Design review of a minibinder against a DUF3846 domain-containing protein

A phenylalanine on a target loop, ringed by binder side chains, was the most distinctive residue of this site. The target was a DUF3846 domain-containing protein, and the binder was a helical minibinder of 77 residues. All structures and binding effects described here came from computation rather than measurement.

Target sequence: MKVLLIKPMEHPQVVDIEDSLDEFYRILECDCITAAYPWADRVALVTDDNGGFTEKSFSRYIPELEQPIKGNFFLCGLGEENFTELPENLIRKYTERFWGPEAFVSMFGQMSIIRMDDGTKPE

Starting binder: MNVKQVVERFKEIFNEKAEVMKKILLKGEVEYERVKFYEALIEIAEMRGNKKLKKEIEKLLKEAEKEYVKAVKEDNN

Predicted structure:
Amino acid sequence: MKVLLIKPMEHPQVVDIEDSLDEFYRILECDCITAAYPWADRVALVTDDNGGFTEKSFSRYIPELEQPIKGNFFLCGLGEENFTELPENLIRKYTERFWGPEAFVSMFGQMSIIRMDDGTKPE
Amino acid sequence: MNVKQVVERFKEIFNEKAEVMKKILLKGEVEYERVKFYEALIEIAEMRGNKKLKKEIEKLLKEAEKEYVKAVKEDNN
């Protein structure tokens, strides 16, 4: 199934993965996953369930969750009782939304988020 | 953005925050945070394998360390 993979300091990538826990653990570099549903679109945000207890780099801030994601996450579609392939229109939408990588740095005891613009565009 | 444009943006982001903070912090405290900021950015550049960016930020770090020492001396006088 096609999913949108987002890593720290990288542009989003479309990857084709097996619908299995082993495959999710491999791509998320973890041994326990969680899903969030931050948007009205039928999209799952899947990431490391223990991310907050790791030394992984932050990948993106998610305003709808009011928190950043530590490490990799991917977006997939939602079926009735399962994850599905992310539809092409949502691949385009979220590739554009997450195109600019974010640097998470501390200044004066506060975390600051810096949009890293390299001048490129999706597609 | 090329590497020099990215570096100039980092300087601007820190300086904007520093303008607020220098109203309540000593000069040495502000410059210490600048050193820490550039150290963090060097780690990010290294993590991404961007040697050119890392090298440019290292120049800023050396300058920031000099300004830190100078600021501490001024705070003590």
């Amino acid at each position: 199934m096609k999913v949108l993979l987002i890593k720290p300091m990288e542009h989003p990538q479309v990857v084709d993965i097996e619908d299995s826990l082993d495959e999710f653990y491999r791509i998320l570099e973890c041994d326990c996953i969680t899903a969030a549903y931050p948007w009205a679109d039928r999209v799952a945000l899947v990431t490391d369930d223990n991310g907050g207890f790791t030394e992984k780099s932050f990948s993106r801030y998610i305003p709808e969750l009011e928190q950043p994601i530590k490490g990799n996450f991917f977006l997939c579609g939602l079926g009735e009782e399962n994850f599905t392939e992310l539809p092409e229109n949502l691949i385009r939408k979220y590739t554009e939304r997450f195109w600019g990588p974010e640097a998470f740095v501390s200044m004066f005891g506060q975390m600051s988020i810096i949009r890293m613009d390299d001048g490129t565009k999706p597609e | 953005m090329n590497v020099k444009q990215v570096v100039e943006r980092f300087k601007e982001i820190f300086n904007e925050k520093a303008e607020v903070m220098k109203k309540i912090l000593l000069k040495g405290e502000v410059e210490y945070e600048r050193v820490k900021f550039y150290e963090a950015l060097i780690e990010i550049a290294e993590m991404r394998g961007n040697k050119k960016l890392k090298k440019e930020i290292e120049k800023l770090l050396k300058e920031a360390e000099k300004e830190y020492v100078k600021a501490v001396k001024e705070d003590n006088n």

In the starting model, binder F14, K17, M21, L25 and E33 surrounded target F108. Binder F10, I13 and F37 covered a nonpolar patch formed by target V105, M107, I114 and M116, while binder I44 and R48 reached target M9. Each mutant carried one substitution in the template, meaning the best design up to that point.

Mutant 1. M47->F replaced a methionine in the binder's second helix that only grazed target M9 and S57. The predicted interaction lost strength against the template. The new ring lay against target M9, so the contacts did not explain the loss, though a rigid ring may have suited these loops less well than a flexible chain.

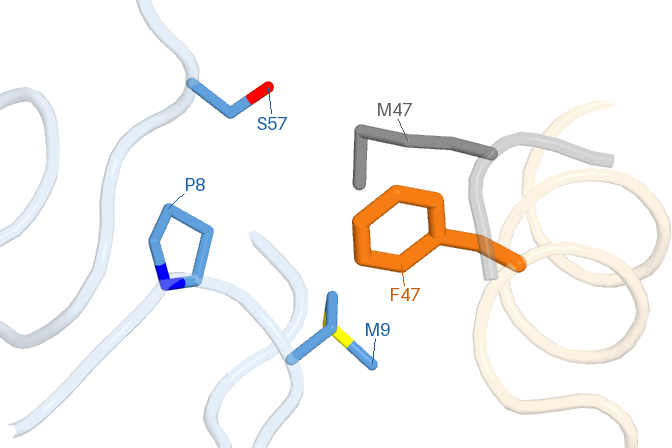
M47->F beside target P8, M9 and S57, with the old side chain in gray, the new one in orange and target residues in blue. The close-ups each come from a single predicted structure, whose polar contacts are dashed; the discussion ignores those that don't recur across predictions.

Mutant 2. I13->L changed a first-helix isoleucine that rested on target M107 and I114. In silico, affinity was essentially unaltered, and the template stayed. Leucine met the same residues, although binder F37 lost touch with target I114. This spot apparently accepted either shape of nonpolar side chain.

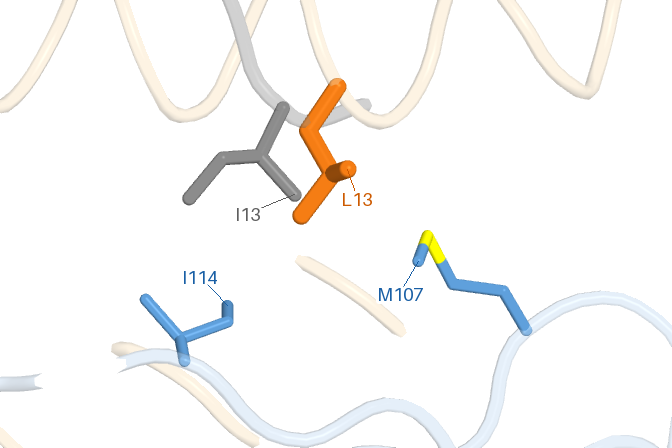
I13->L with target M107 and I114.

Mutant 3. E33->K reversed the charge of a second-helix glutamate that lay against target F108 and hydrogen-bonded to its backbone. The binder bearing it was predicted to underperform the template by a wide margin. No reliable bound arrangement emerged, so the lysine's contacts were unknown. A carboxylate can accept a hydrogen bond from a backbone NH and lysine's ammonium group cannot, so the substitution probably removed an anchor on this loop.

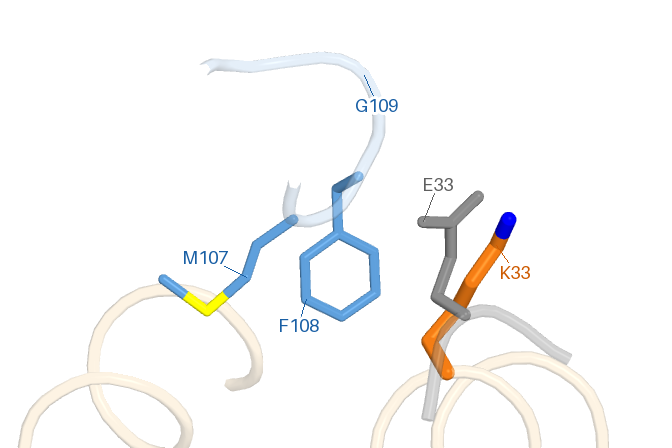
E33->K with target M107, F108 and G109.

Mutant 4. R48->Q replaced a second-helix arginine that touched target M9 and E10, formed a salt bridge with E10 and hydrogen-bonded to the backbone of target P8. Judged against the template, it conferred no real change in predicted binding and was not kept. Glutamine retained only the contact with M9, suggesting that the arginine's polar bonds added little in this template, perhaps because water competed for them.

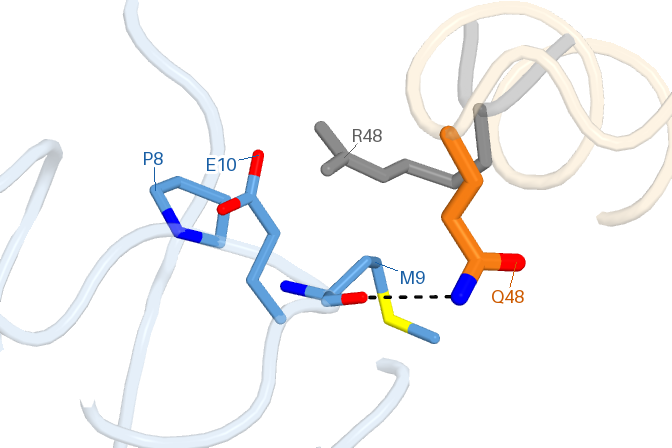
R48->Q with target P8, M9 and E10.

Mutant 5. I44->V shortened a second-helix isoleucine that leaned on target M9. The modelled interaction gained strength, and this mutant became the template. Valine sat against target A103 and M116 instead. The smaller branched side chain may have let the helix settle more comfortably onto that nonpolar surface.

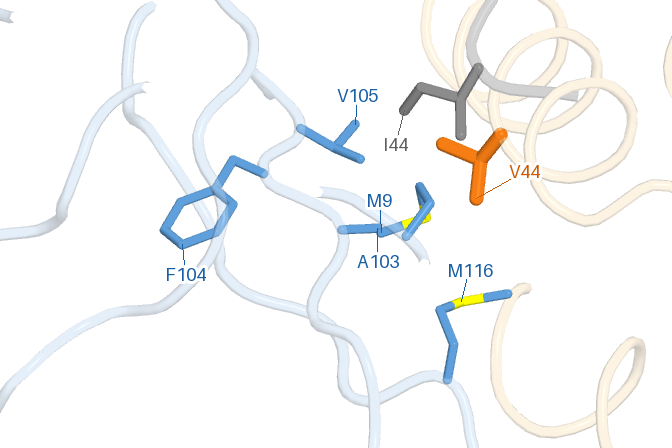
I44->V among target M9, A103, V105 and M116.

Mutant 6. V44->L enlarged the newly installed valine, which touched target A103 and M116. In silico, affinity fell sharply. Leucine contacted target M9 and A103 but not M116, and binder L41 came against target V105. Leucine branches farther from the backbone than valine does, and that shape may have fitted poorly despite the added contact nearby.

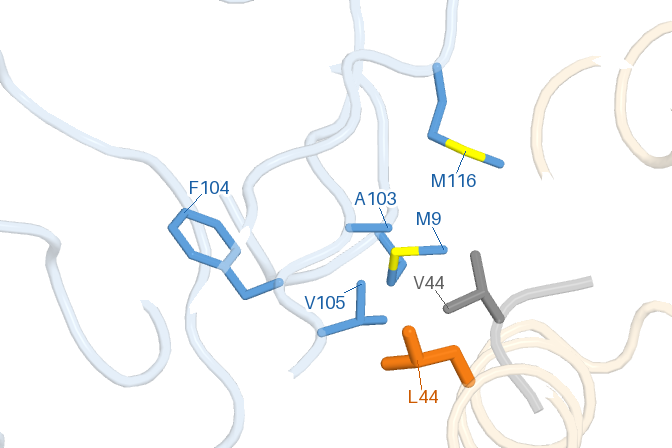
V44->L among target M9, A103, V105 and M116.

Mutant 7. R48->K exchanged an arginine that, in the V44 template, touched target M9 and P101, hydrogen-bonded to the M9 backbone and formed a salt bridge with target D118. The binder bearing lysine underperformed the template in the prediction. Only packing against M9 remained. Positive charge alone seemed insufficient, plausibly because lysine lacked the reach and the broad guanidinium group that engaged backbone and carboxylate together.

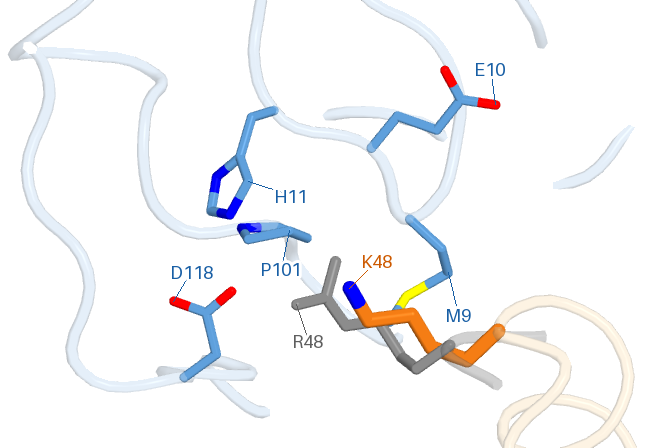
R48->K with target M9, P101 and D118.

Mutant 8. V44->R put a long, charged side chain where valine met target A103 and M116. Judged against the template, it left computed binding about the same, and valine stayed. Arginine lay along target M9 and A103 and hydrogen-bonded to the backbone of target F104. Binder A40, L41 and R48 gained contacts with target V105, I114 and H11, respectively, while R48 lost its bond to the M9 backbone. These gains and losses may have cancelled out.

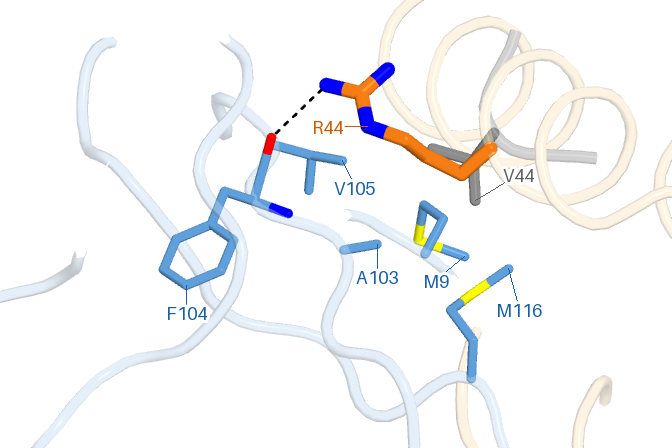
V44->R among target M9, A103, F104 and M116.

Mutant 9. M1->F altered the binder's first residue, a loop methionine that only brushed target D117. The predicted interaction lost much of its strength against the template. Phenylalanine lay on target P101, while binder R9 lost a hydrogen bond to the backbone of target R115 and binder R48 lost its salt bridge with target D118. Accommodating the ring probably disturbed these polar links.

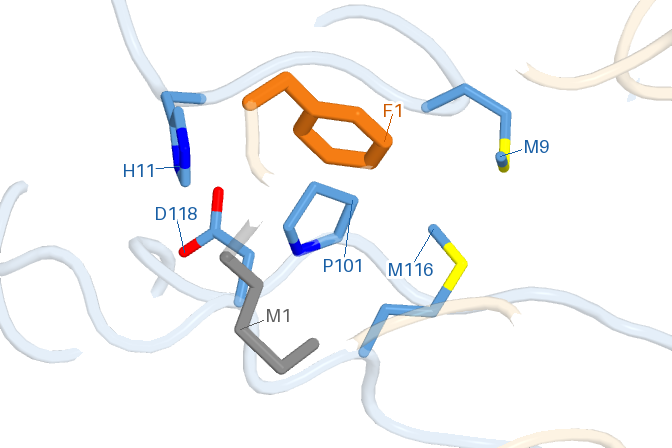
M1->F near target P101, M116 and D118, with the old binder laid onto the new pose.

Mutant 10. A40->Q lengthened a second-helix alanine that scarcely reached target V105. In silico, affinity rose, and the substitution joined V44 in the template. Glutamine rested against target V105 and S106 and hydrogen-bonded to the S106 backbone. It likely filled a gap while its amide satisfied an available backbone group on the strand.

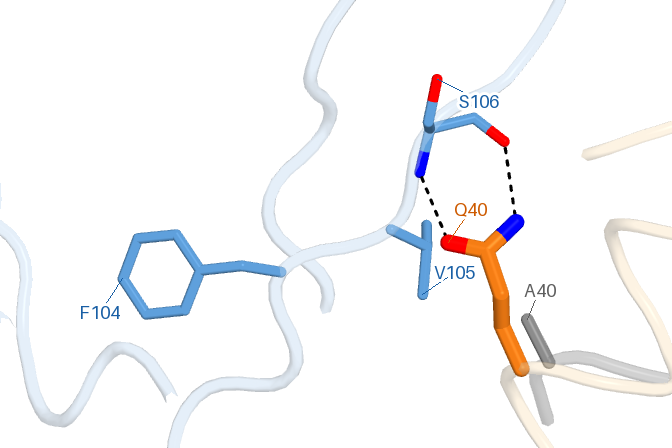
A40->Q beside target F104, V105 and S106.

Mutant 11. M47->S cut back a methionine that by now sat against target P8 and M9. The binder bearing serine was predicted to fall far short of the template. Serine made only glancing contact with M9, binder R9 lost its bond to the target R115 backbone, and binder K17 parted from target M107. A small polar group presumably could not cover this nonpolar loop surface, and the effect seemed to spread along the interface.

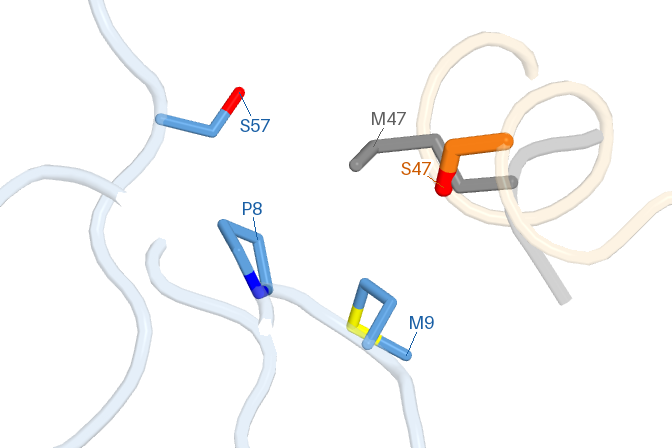
M47->S beside target P8, M9 and S57.

Mutant 12. R48->P removed the arginine that touched target M9, bonded to its backbone and paired with target D118. Judged against the template, it conferred diminished binding in the model. Proline hardly reached M9 and made neither polar bond, although binder M1 gained contact with D118. Having no backbone NH, proline may also have strained the helix.

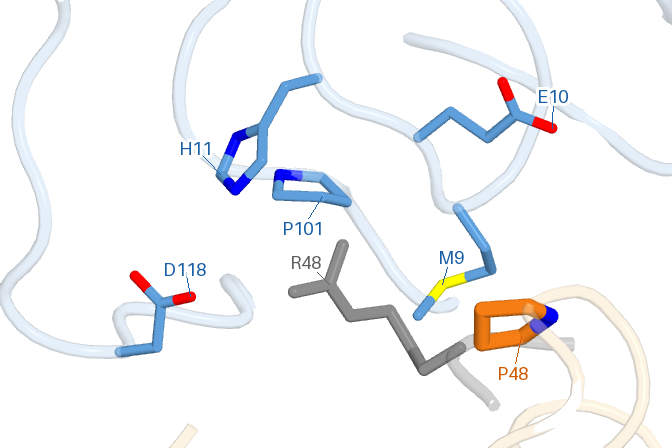
R48->P with target M9, P101 and D118.

Mutant 13. V44->I restored the starting residue in place of the valine touching target A103 and M116, this time with binder Q40 present. The modelled interaction roughly kept the strength of the template, which retained valine. Isoleucine now reached target A103 as well as M9. Valine's earlier advantage therefore seemed to depend on context, with Q40 perhaps seating the helix well enough for either residue.

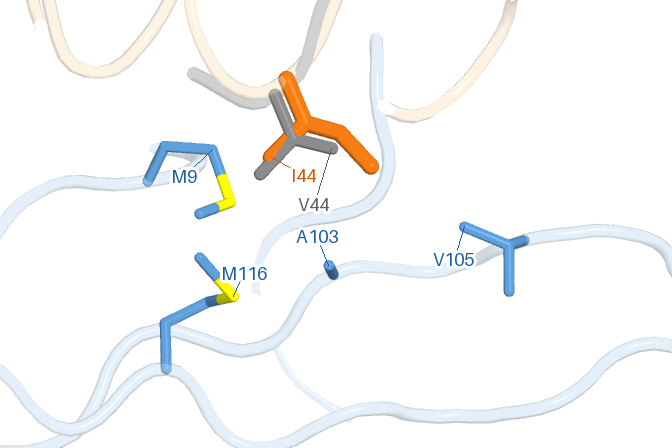
V44->I among target M9, A103, V105 and M116.

Mutant 14. M21->W enlarged a first-helix methionine that bordered target F108. In silico, affinity did not change appreciably, and the template stayed. Tryptophan also met F108, as did binder A18, but binder I13 lost contact with target M107. Extra packing around the phenylalanine may have been offset by looser packing next to it.

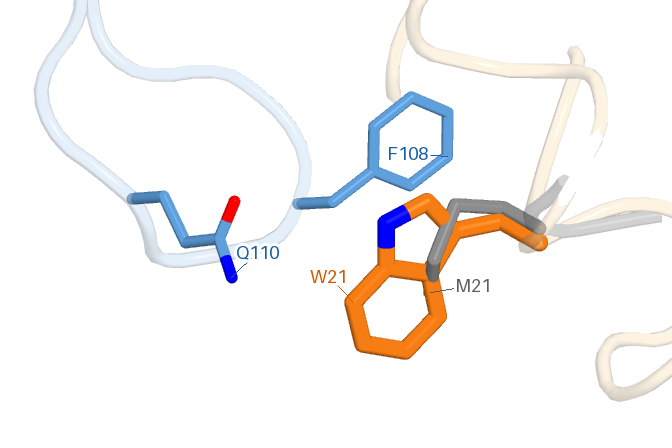
M21->W with target F108 and Q110.

Mutant 15. Q40->L replaced the glutamine that lay on target V105 and S106 and bonded to the S106 backbone. The binder bearing leucine greatly underperformed the template in the prediction. Leucine kept only the V105 contact. This supported the inference that the position rewarded a hydrogen-bonding amide, for which nonpolar bulk was no substitute.

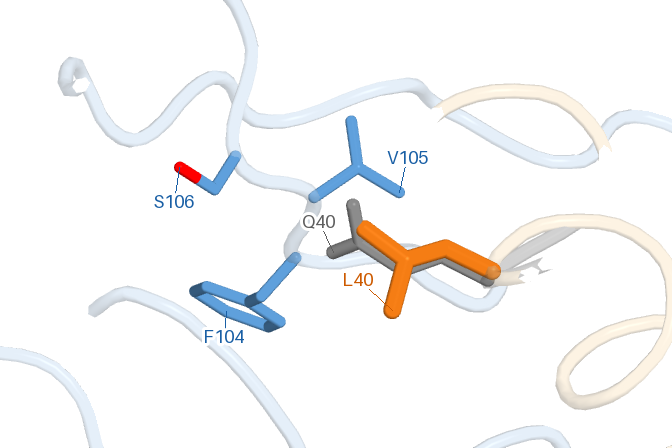
Q40->L beside target F104, V105 and S106.

Mutant 16. K11->I changed a first-helix lysine that had no persistent contact with the target. Judged against the template, it conferred improved predicted binding and was kept. Isoleucine made no lasting contact either. Elsewhere, binder M1 gained a backbone-to-backbone hydrogen bond with target D117, and binder V3 and V6 met target M116 and I114, respectively. Binder R9 lost its bond to the target R115 backbone, binder F10 left target M116, and binder I13 left target I114. The benefit was presumably indirect, perhaps a reseating of the first helix, but the contacts did not establish its cause.

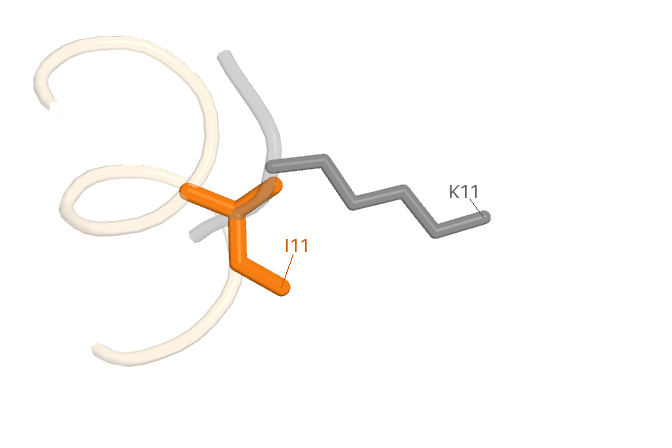
K11->I with the old binder laid onto the new pose and no target residue close enough to be drawn.

The best design was mutant 16, which combined I44->V, A40->Q and K11->I. It was predicted to bind far better than the starting binder, and its interface was modelled with confidence.

Final binder: MNVKQVVERFIEIFNEKAEVMKKILLKGEVEYERVKFYEQLIEVAEMRGNKKLKKEIEKLLKEAEKEYVKAVKEDNN

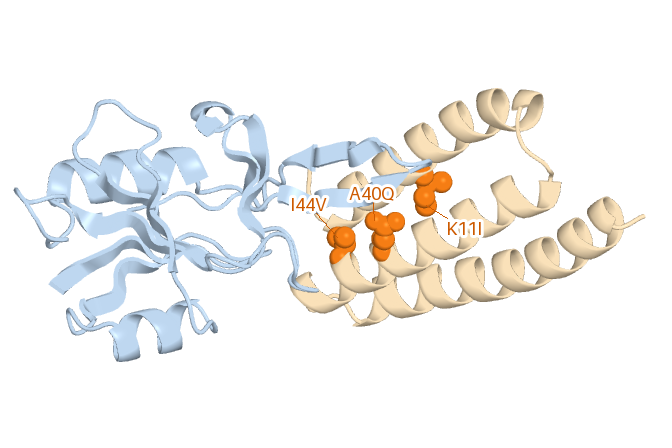
The whole final complex, with the target in pale blue, the binder in pale orange and the substituted side chains I11, Q40 and V44 as orange spheres.

Overall, the predictions favored nonpolar cover over the target's strands, secured by hydrogen bonds to its backbone. Binder F10, I13 and F37 covered the patch around target V105 and M107, and binder V3 and V6 extended that cover to target M116. Binder F14, K17, A18, M21 and L25 enclosed target F108. Most of these positions were never varied, and neither leucine at 13 nor tryptophan at 21 brought a gain. Away from the contact surface, isoleucine was preferred to lysine at 11.

On the binder's second helix, the predictions favored glutamate at 33 and glutamine at 40 to bond with the backbones of target F108 and S106, and a flexible methionine at 47 against target P8 and M9. Position 44 suited a compact valine, though isoleucine matched it alongside Q40 and arginine matched it alongside A40. Arginine was preferred at 48 once it paired with target D118, while glutamine, tested only before that, had been tolerated. The substitutions to avoid were above all lysine at 33, leucine at 40 or 44, serine at 47 and phenylalanine at 1, followed by phenylalanine at 47 and lysine or proline at 48.